Mutations in a nanobody modelled against a Cryobacterium MORN repeat-containing protein

The binder covered a surface of the Cryobacterium MORN repeat-containing protein made up mainly of strands and their adjoining loops, where aromatic side chains lay among lysines and arginines. The binder was a 125-residue nanobody (VHH), numbered here sequentially rather than by an antibody scheme. All structures and changes in binding were predicted computationally, and none was confirmed by measurement.

Target sequence: MPQLNDDHRPGGEHTERYADGGIKATGHRVNGELEGYWEWFRKDGSKMRSGYFSHSVQVGEWITYNRSSEPHKTTQLKPPPATG

Starting nanobody: DVQLVESGGGLVQPGGSLRLSCAASGRTFGIFYMGWFRQAPGKEREFVVAIDIFGNTYDAVSLEGRFTISRDNAKNTVYLQINSLRPEDTAVYYCASAFNIDSDTVRDPDEWDYWGQGTLVTVSS

This is the structural model for those sequences.
Amino acid sequence: MPQLNDDHRPGGEHTERYADGGIKATGHRVNGELEGYWEWFRKDGSKMRSGYFSHSVQVGEWITYNRSSEPHKTTQLKPPPATG
Amino acid sequence: DVQLVESGGGLVQPGGSLRLSCAASGRTFGIFYMGWFRQAPGKEREFVVAIDIFGNTYDAVSLEGRFTISRDNAKNTVYLQINSLRPEDTAVYYCASAFNIDSDTVRDPDEWDYWGQGTLVTVSS
Repeated sequence: MPQLNDDHRPGGEHTERYADGGIKATGHRVNGELEGYWEWFRKDGSKMRSGYFSHSVQVGEWITYNRSSEPHKTTQLKPPPATG
Repeated sequence: DVQLVESGGGLVQPGGSLRLSCAASGRTFGIFYMGWFRQAPGKEREFVVAIDIFGNTYDAVSLEGRFTISRDNAKNTVYLQINSLRPEDTAVYYCASAFNIDSDTVRDPDEWDYWGQGTLVTVSS
């Protein structure tokens, strides 16, 4: 199911914009941290990148999109390796 | 607001190696790109190397792979390893960061949001 309820999200939805008003990034912040699904866009409006955060750490599938109207040129990014 | 502080510059001999550090503070989580530029006296600032949050690196072709970037995300710190130093590598080295850069334009200094004050590397001639 898509997220349908009215979850309280401290910090809430976040949209950053270019100077001309176009969307640069959109997603959620919780207590100042990046959480859940995030999307980034180029100045021409094309989708640039998408992926997931948990407590500002990259998790799950990350996709980079090219700028030539091929919106799912997929770059699979593995979860960060365990270090230490 | 992100503040960047470079360290590790100094005087080195030709053929030597040097490691520069850049520590980011302030609003640092989610910074996608950190990178290094340099500016020699009388020259324009030139791209050296960058690294994205996933560990992909972007090099200046003309530098022949002598410059290696690495990133410690837990410390919000990036490192520049400079090997086989030459007198022409003498420059002020600047750390830069950006929240959102297209990988196709990462080499353009105008795309970078935050800059350090620079650290001088001098290679004796």

In the starting model, binder F29, F32 and Y33 of CDR1 met target L34, S56, R49 and W62, while binder R27 lay near the like-charged target R29. CDR2 placed F54 against target W62 and L77, and CDR3 residues F99, N100 and D102 spanned target K24, W40, R42, M48 and R67. Each variant was made from, and compared with, the current lead, initially this design.

In terms of binding the target, F99S+N100R was predicted to be inferior to the current lead. Both original CDR3 residues had rested on target W40, and the variant could not be placed reliably. Serine offers little nonpolar surface, and arginine would bring positive charge near target K24; either could have contributed.

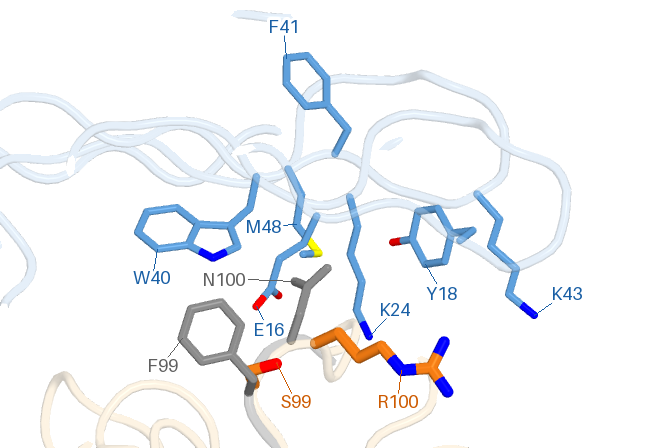
F99S+N100R laid onto the earlier pose near target K24, W40 and M48, with old side chains in gray, new ones in orange and target residues in blue. Each close-up shows one of several predicted models, with close polar atoms joined by dashes; some don't hold up in repeat predictions, and the text doesn't count them.

The F29D+F54Y variant was expected to bind less strongly than the current lead. Binder F29 had lain against target L34 and S56, and binder F54 against target W62 and L77. Both mutations added polarity at largely nonpolar contacts, but without a dependable model neither could be singled out.

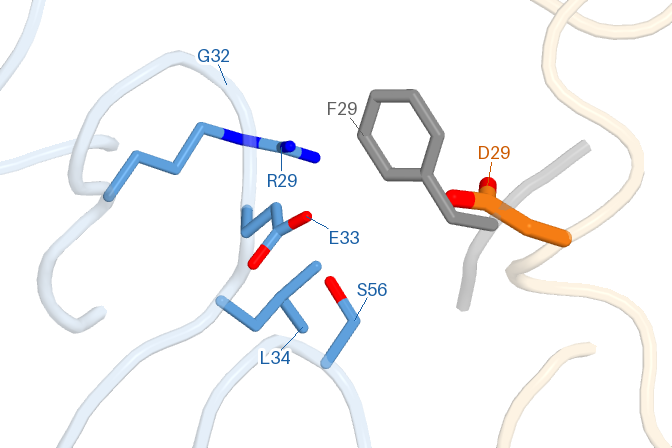
F29D near target R29, L34 and S56.

For F32L+F54A, predicted binding went down. Both phenylalanines had touched target W62, with binder F32 also lying against target R49. The variant's position was uncertain, and the smaller side chains may have left the tryptophan poorly covered.

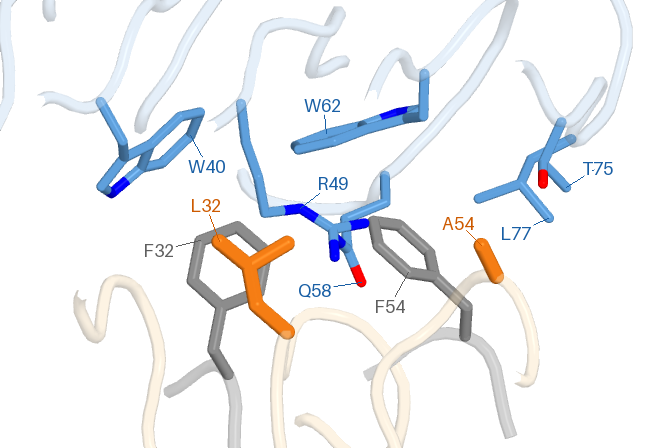
F32L+F54A near target R49, W62 and L77.

F29D+G30Q made the binder superior to the current lead in predicted binding. Binder D29 gave up the contact with target S56, kept that with L34 and formed a salt bridge with R29. Binder Q30 grazed target E16, where the glycine had grazed L34, and the binder F99 backbone gained a hydrogen bond to target R49. Since F29D had also appeared in a weaker variant, its partner mutation evidently mattered: F54Y may have hurt, G30Q may have helped, or both. This pair was carried forward.

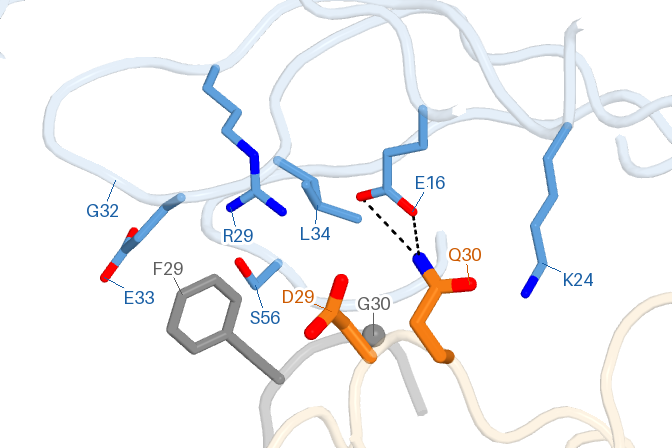
F29D+G30Q near target E16, R29 and L34.

The N56D+I101M variant was computed to bind more strongly than the current lead. In CDR2, aspartate turned a marginal contact with target K73 into a salt bridge, and binder F54 also came to rest on that lysine. Binder M101 only brushed target M48 and R49, lacking the backbone hydrogen bond that I101 had made to R49. The charge pair was the more apparent explanation, although it was not isolated. Both mutations were kept.

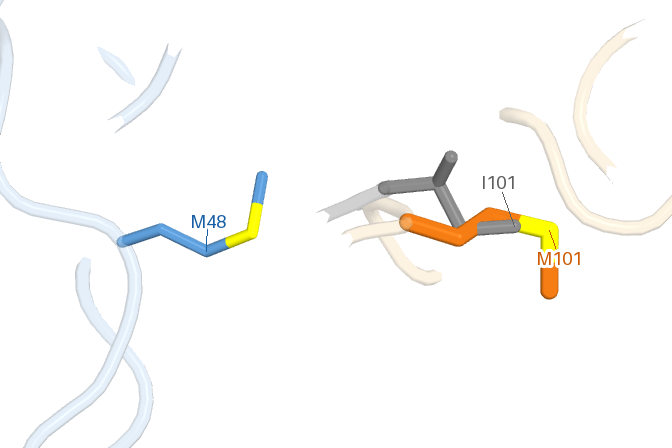
I101M beside target M48.

With D102N+D104Y, predicted binding fell sharply. In the current lead, binder D102 formed salt bridges with target R42 and R67, and binder D104 also paired with R67. No convincing complex emerged, plausibly because neutral side chains could not complement these arginines.

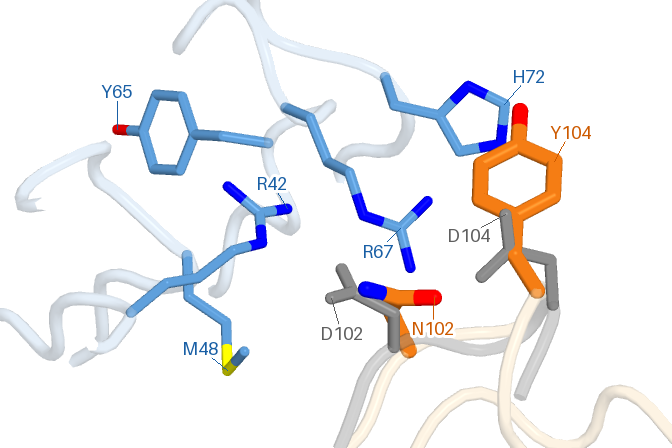
D102N+D104Y laid onto the earlier pose near target R42 and R67.

As a binder of the target, D56G+M101V was predicted to be inferior to the current lead. Glycine lost the salt bridge and scarcely reached target K73, while valine restored the backbone hydrogen bond to target R49. This was consistent with the charge at binder position 56 being worth more than that bond, though both positions had again changed together.

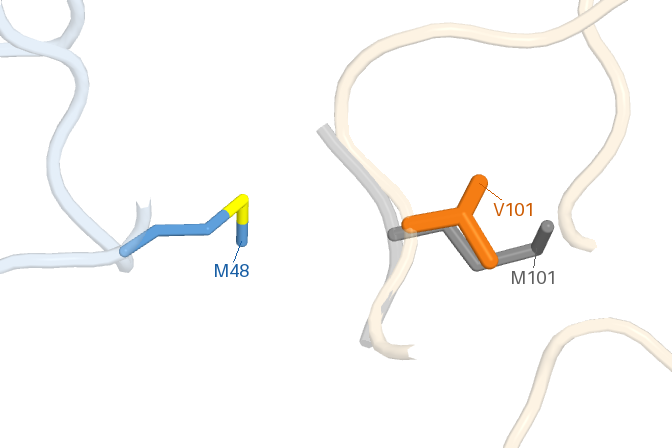
M101V beside target M48.

The D52P+D102G variant was expected to bind far less strongly than the current lead, and its placement was unresolved. Binder D52 had made no persistent target contact, whereas D102G removed the side chain engaging target R42 and R67. That loss was a likely cause, but proline could also have distorted CDR2.

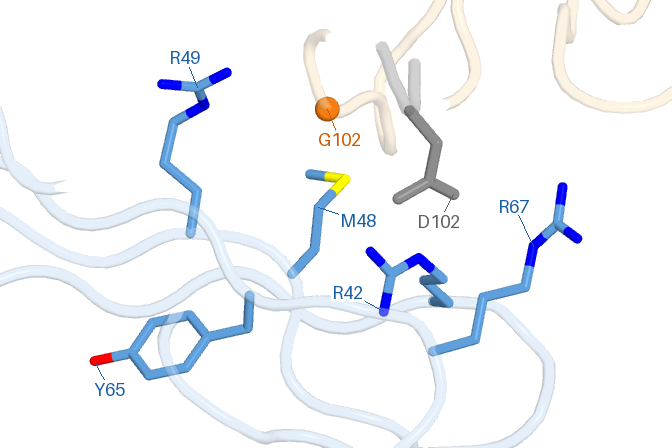
D102G near target R42, M48 and R67.

For F99L, predicted binding went up. The phenylalanine had contacted target W40, R49 and W62; leucine instead lay against K24 and W40, preserving the backbone hydrogen bond to R49. Elsewhere, binder R27 gained a salt bridge with target E16, and binder D29 re-formed its bridge with target R29 while leaving L34. Binder F54 traded target K73 for L77. The smaller hydrophobic side chain may have let the surrounding loops settle more favorably. F99L was carried forward.

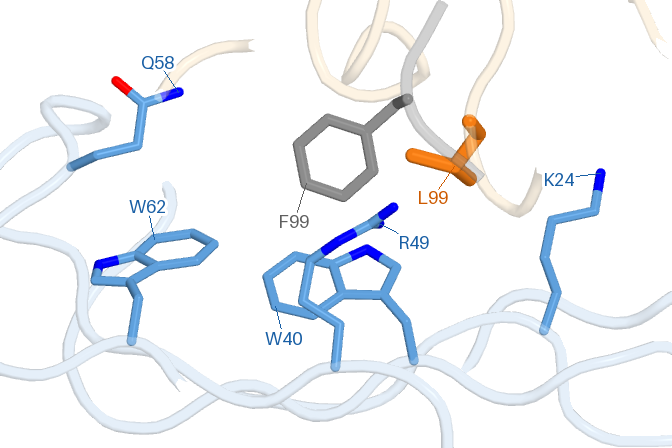
F99L near target K24, W40, R49 and W62.

N100I left the binder far inferior to the current lead in predicted binding. In that lead, binder N100 hydrogen-bonded to target Y18 and R49 and to the backbone of K24 and F41, while fitting against W40 and M48. Isoleucine is similar in size but has no amide to donate or accept such bonds, which probably explained why no reliable binding mode was found.

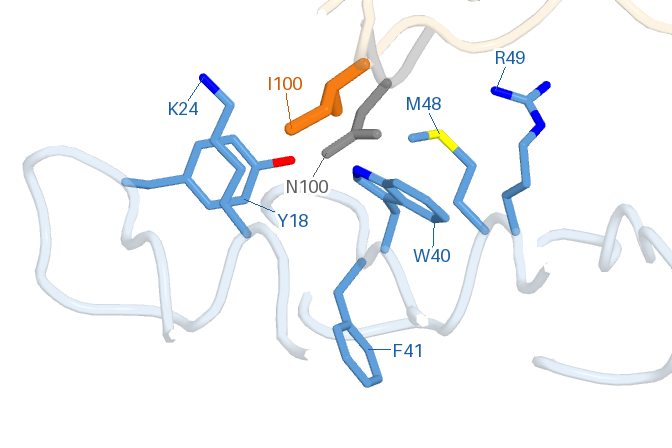
N100I near target Y18, W40, F41 and R49.

The Q30S+L99F variant was computed to bind less strongly than the current lead. Serine lost the glutamine's faint contacts with target E16 and K24, and phenylalanine resumed its position against target W40, R49 and W62. Binder D29 exchanged its salt bridge with target R29 for contact with L34, and binder N100 lost its hydrogen bond to target R49. This agreed with a preference for leucine, although Q30S may have contributed.

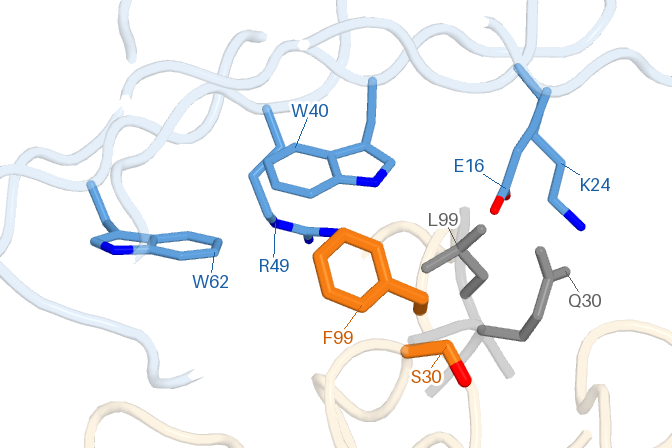
Q30S+L99F near target E16, K24, W40 and W62.

With R27N+F32D, predicted binding dropped steeply, and the model did not settle on a position. Replacing binder R27 removed its unfavorable proximity to target R29, but also the charge that paired with E16. Binder F32 had lain against target R49, and aspartate, despite its complementary charge, may have been a poor substitute for a broad ring.

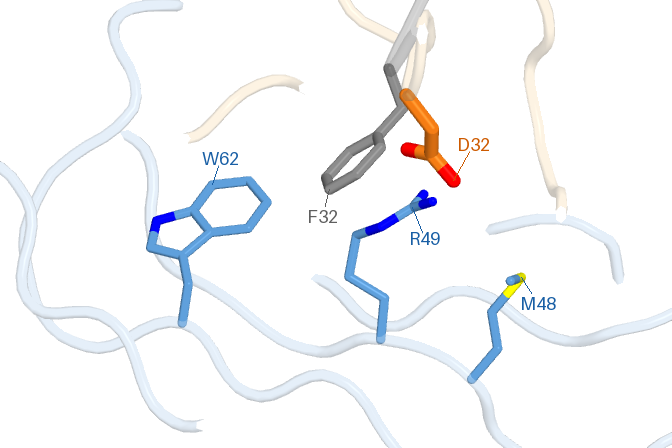
F32D laid onto the earlier pose near target R49 and W62.

In binding the target, D104S was predicted to be far inferior to the current lead. The salt bridge with target R67 disappeared, serine found no lasting partner, and binder D102 no longer packed against R67. Binder D104 therefore appeared both to supply charge and to help hold that arginine against the loop.

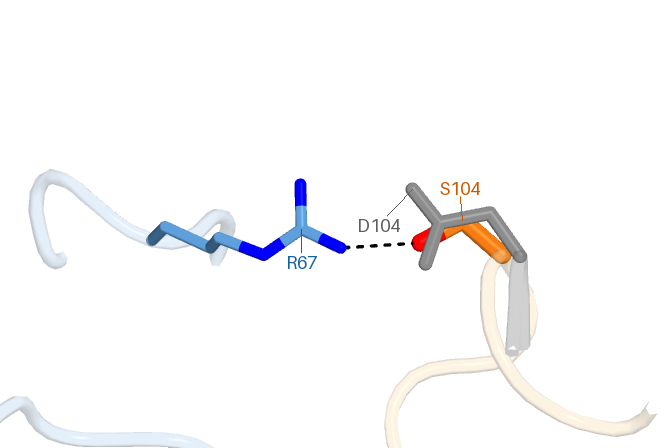
D104S beside target R67.

The N100L+D102Y variant was expected to bind much less strongly than the current lead. It removed both the amide bonded around target Y18 and R49 and the carboxylate paired with target R42 and R67. No trustworthy arrangement was obtained, and either loss might have sufficed.

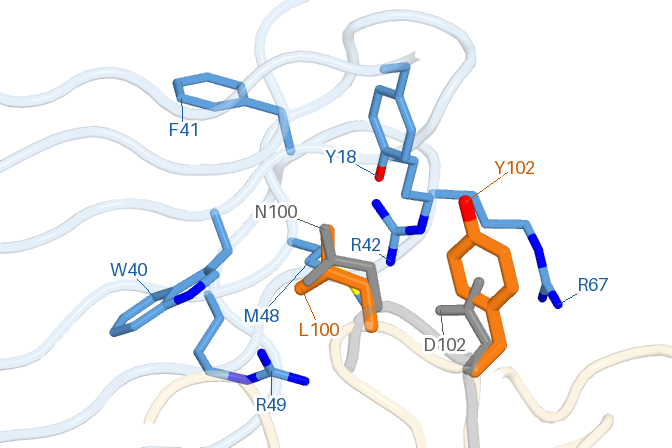
N100L+D102Y laid onto the earlier pose near target Y18, R42, R49 and R67.

For Y33R+F54H, predicted binding was down by a wide margin, with the docking left uncertain. Binder Y33 had only skimmed target R49, where arginine would introduce a like charge. Binder F54 had covered target W62, T75 and L77, a largely nonpolar patch that may have suited the smaller, more polar histidine less well.

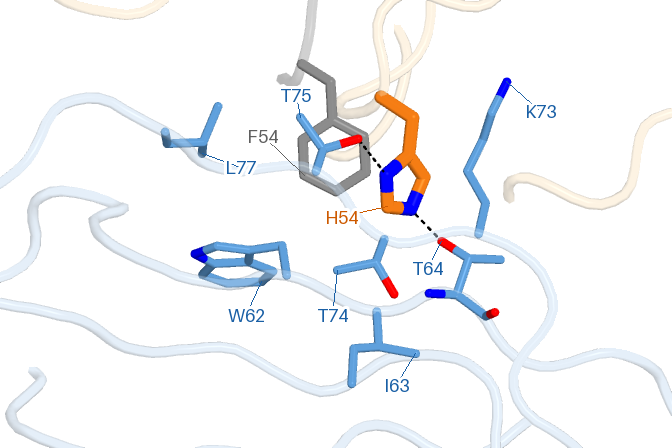
F54H near target W62, T75 and L77.

F32W+N100T made the binder far inferior to the current lead in modelled binding. Binder W32 kept the contact with target R49 and added W62. Binder T100 sat against target K24, W40 and M48 but made none of the asparagine's hydrogen bonds. Binder D29 regained target L34, while binder L99 lost target K24. Added packing seemingly did not compensate for the missing bonds, though the tryptophan's own effect remained unknown.

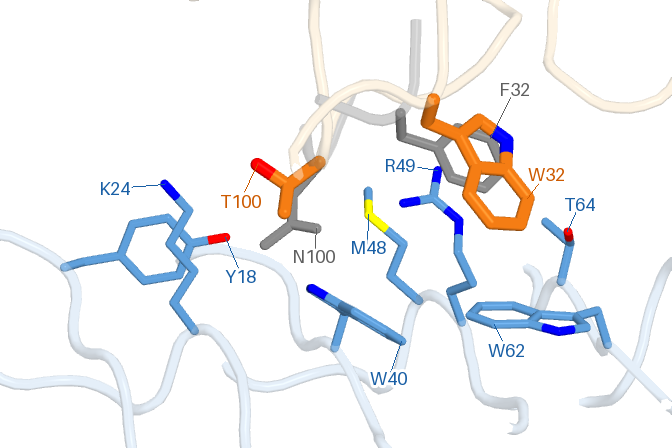
F32W+N100T near target Y18, W40, R49 and W62.

The N100K variant was computed to bind far more weakly than the current lead, and its orientation was poorly defined. Lysine can donate hydrogen bonds, but it is longer than asparagine, cannot accept them when charged, and would sit near target K24 and R49. The site thus appeared to require the amide's geometry as well as its polarity.

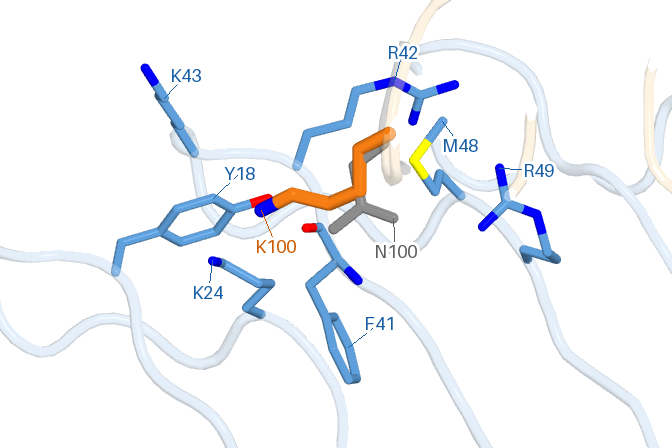
N100K laid onto the earlier pose near target Y18, K24, F41 and R49.

With F54A+L99E, predicted binding declined greatly. Alanine removed the ring covering target W62, T75 and L77, and glutamate put a charge where leucine had met target K24 and W40. No credible complex was modelled, suggesting that any attraction to the lysine could not offset the lost hydrophobic surface.

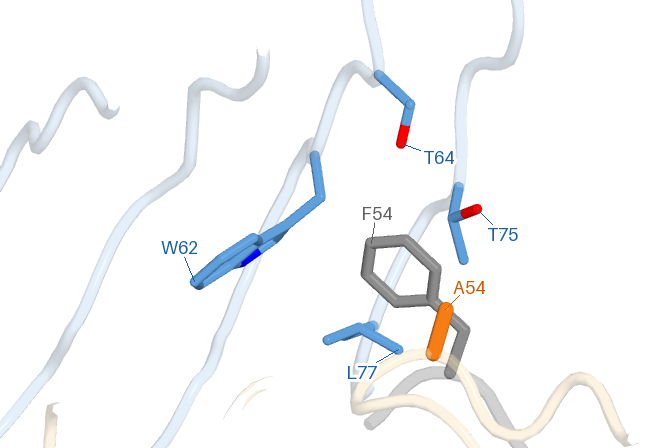
F54A laid onto the earlier pose near target W62, T75 and L77.

D102P was predicted to leave the binder far inferior to the current lead. Proline lost the salt bridges with target R42 and R67 and leaned on M48 as the nanobody shifted. New hydrogen bonds joined the binder I31 backbone to target Q58, binder Y33 to target R49, and binder N100 to target W40. However, binder R27 and D29 lost their salt bridges, and R27 moved away from target R29. Loss of charge probably contributed, and proline may also have constrained the loop.

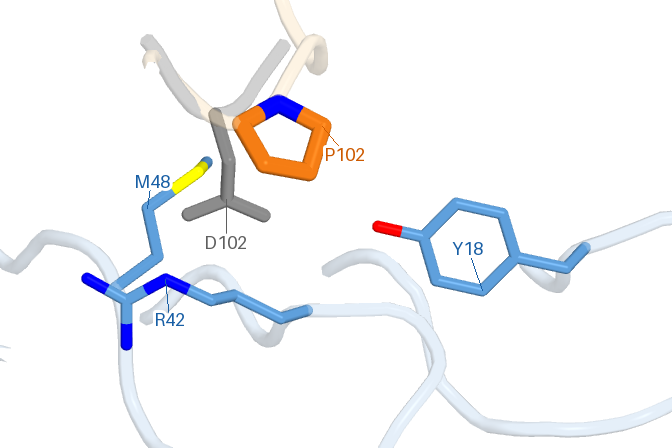
D102P near target Y18, R42 and M48, with the old binder laid onto the new pose.

The best design overall carried F29D+G30Q+N56D+F99L+I101M. It was predicted to bind far better than the starting nanobody, with a confidently modelled interface.

Final sequence: DVQLVESGGGLVQPGGSLRLSCAASGRTDQIFYMGWFRQAPGKEREFVVAIDIFGDTYDAVSLEGRFTISRDNAKNTVYLQINSLRPEDTAVYYCASALNMDSDTVRDPDEWDYWGQGTLVTVSS

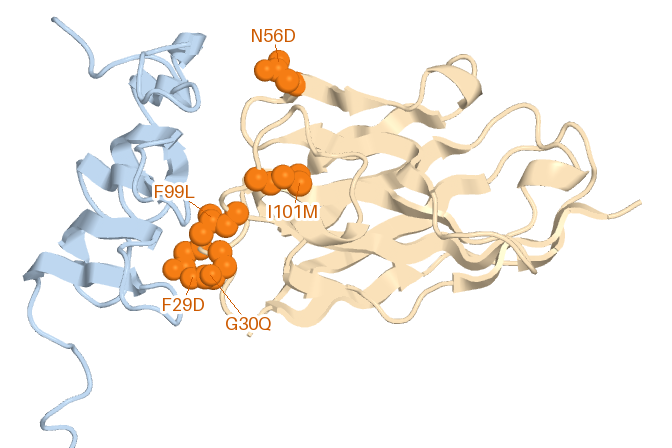
The final complex, with the target in pale blue, the binder in pale orange and side chains differing from the start as orange spheres.

Overall, the predictions favored a CDR3 with asparagine at position 100, bonded to target Y18, R49 and the K24 and F41 backbone, and aspartates at 102 and 104 facing the target R42/R67 pair. Single mutations supported each of these positions, and every replacement tried there accompanied a predicted loss. At binder position 99, leucine was preferred to phenylalanine against target W40.

Around this core, the models favored acidic binder residues at 29 and 56, opposite target R29 and K73, and binder R27 opposite target E16. They also favored retaining binder F32 on target R49 and binder F54 on target W62, T75 and L77, with binder I53 adjoining W62. These preferences were less certain because they rested on paired mutations, and binder Q30 and M101 had no demonstrated role of their own. The changes to avoid, as predicted, were replacing the amide at binder position 100, removing the CDR3 charges that faced the target arginines, and putting very small or polar side chains on the contacts around target W40 and W62.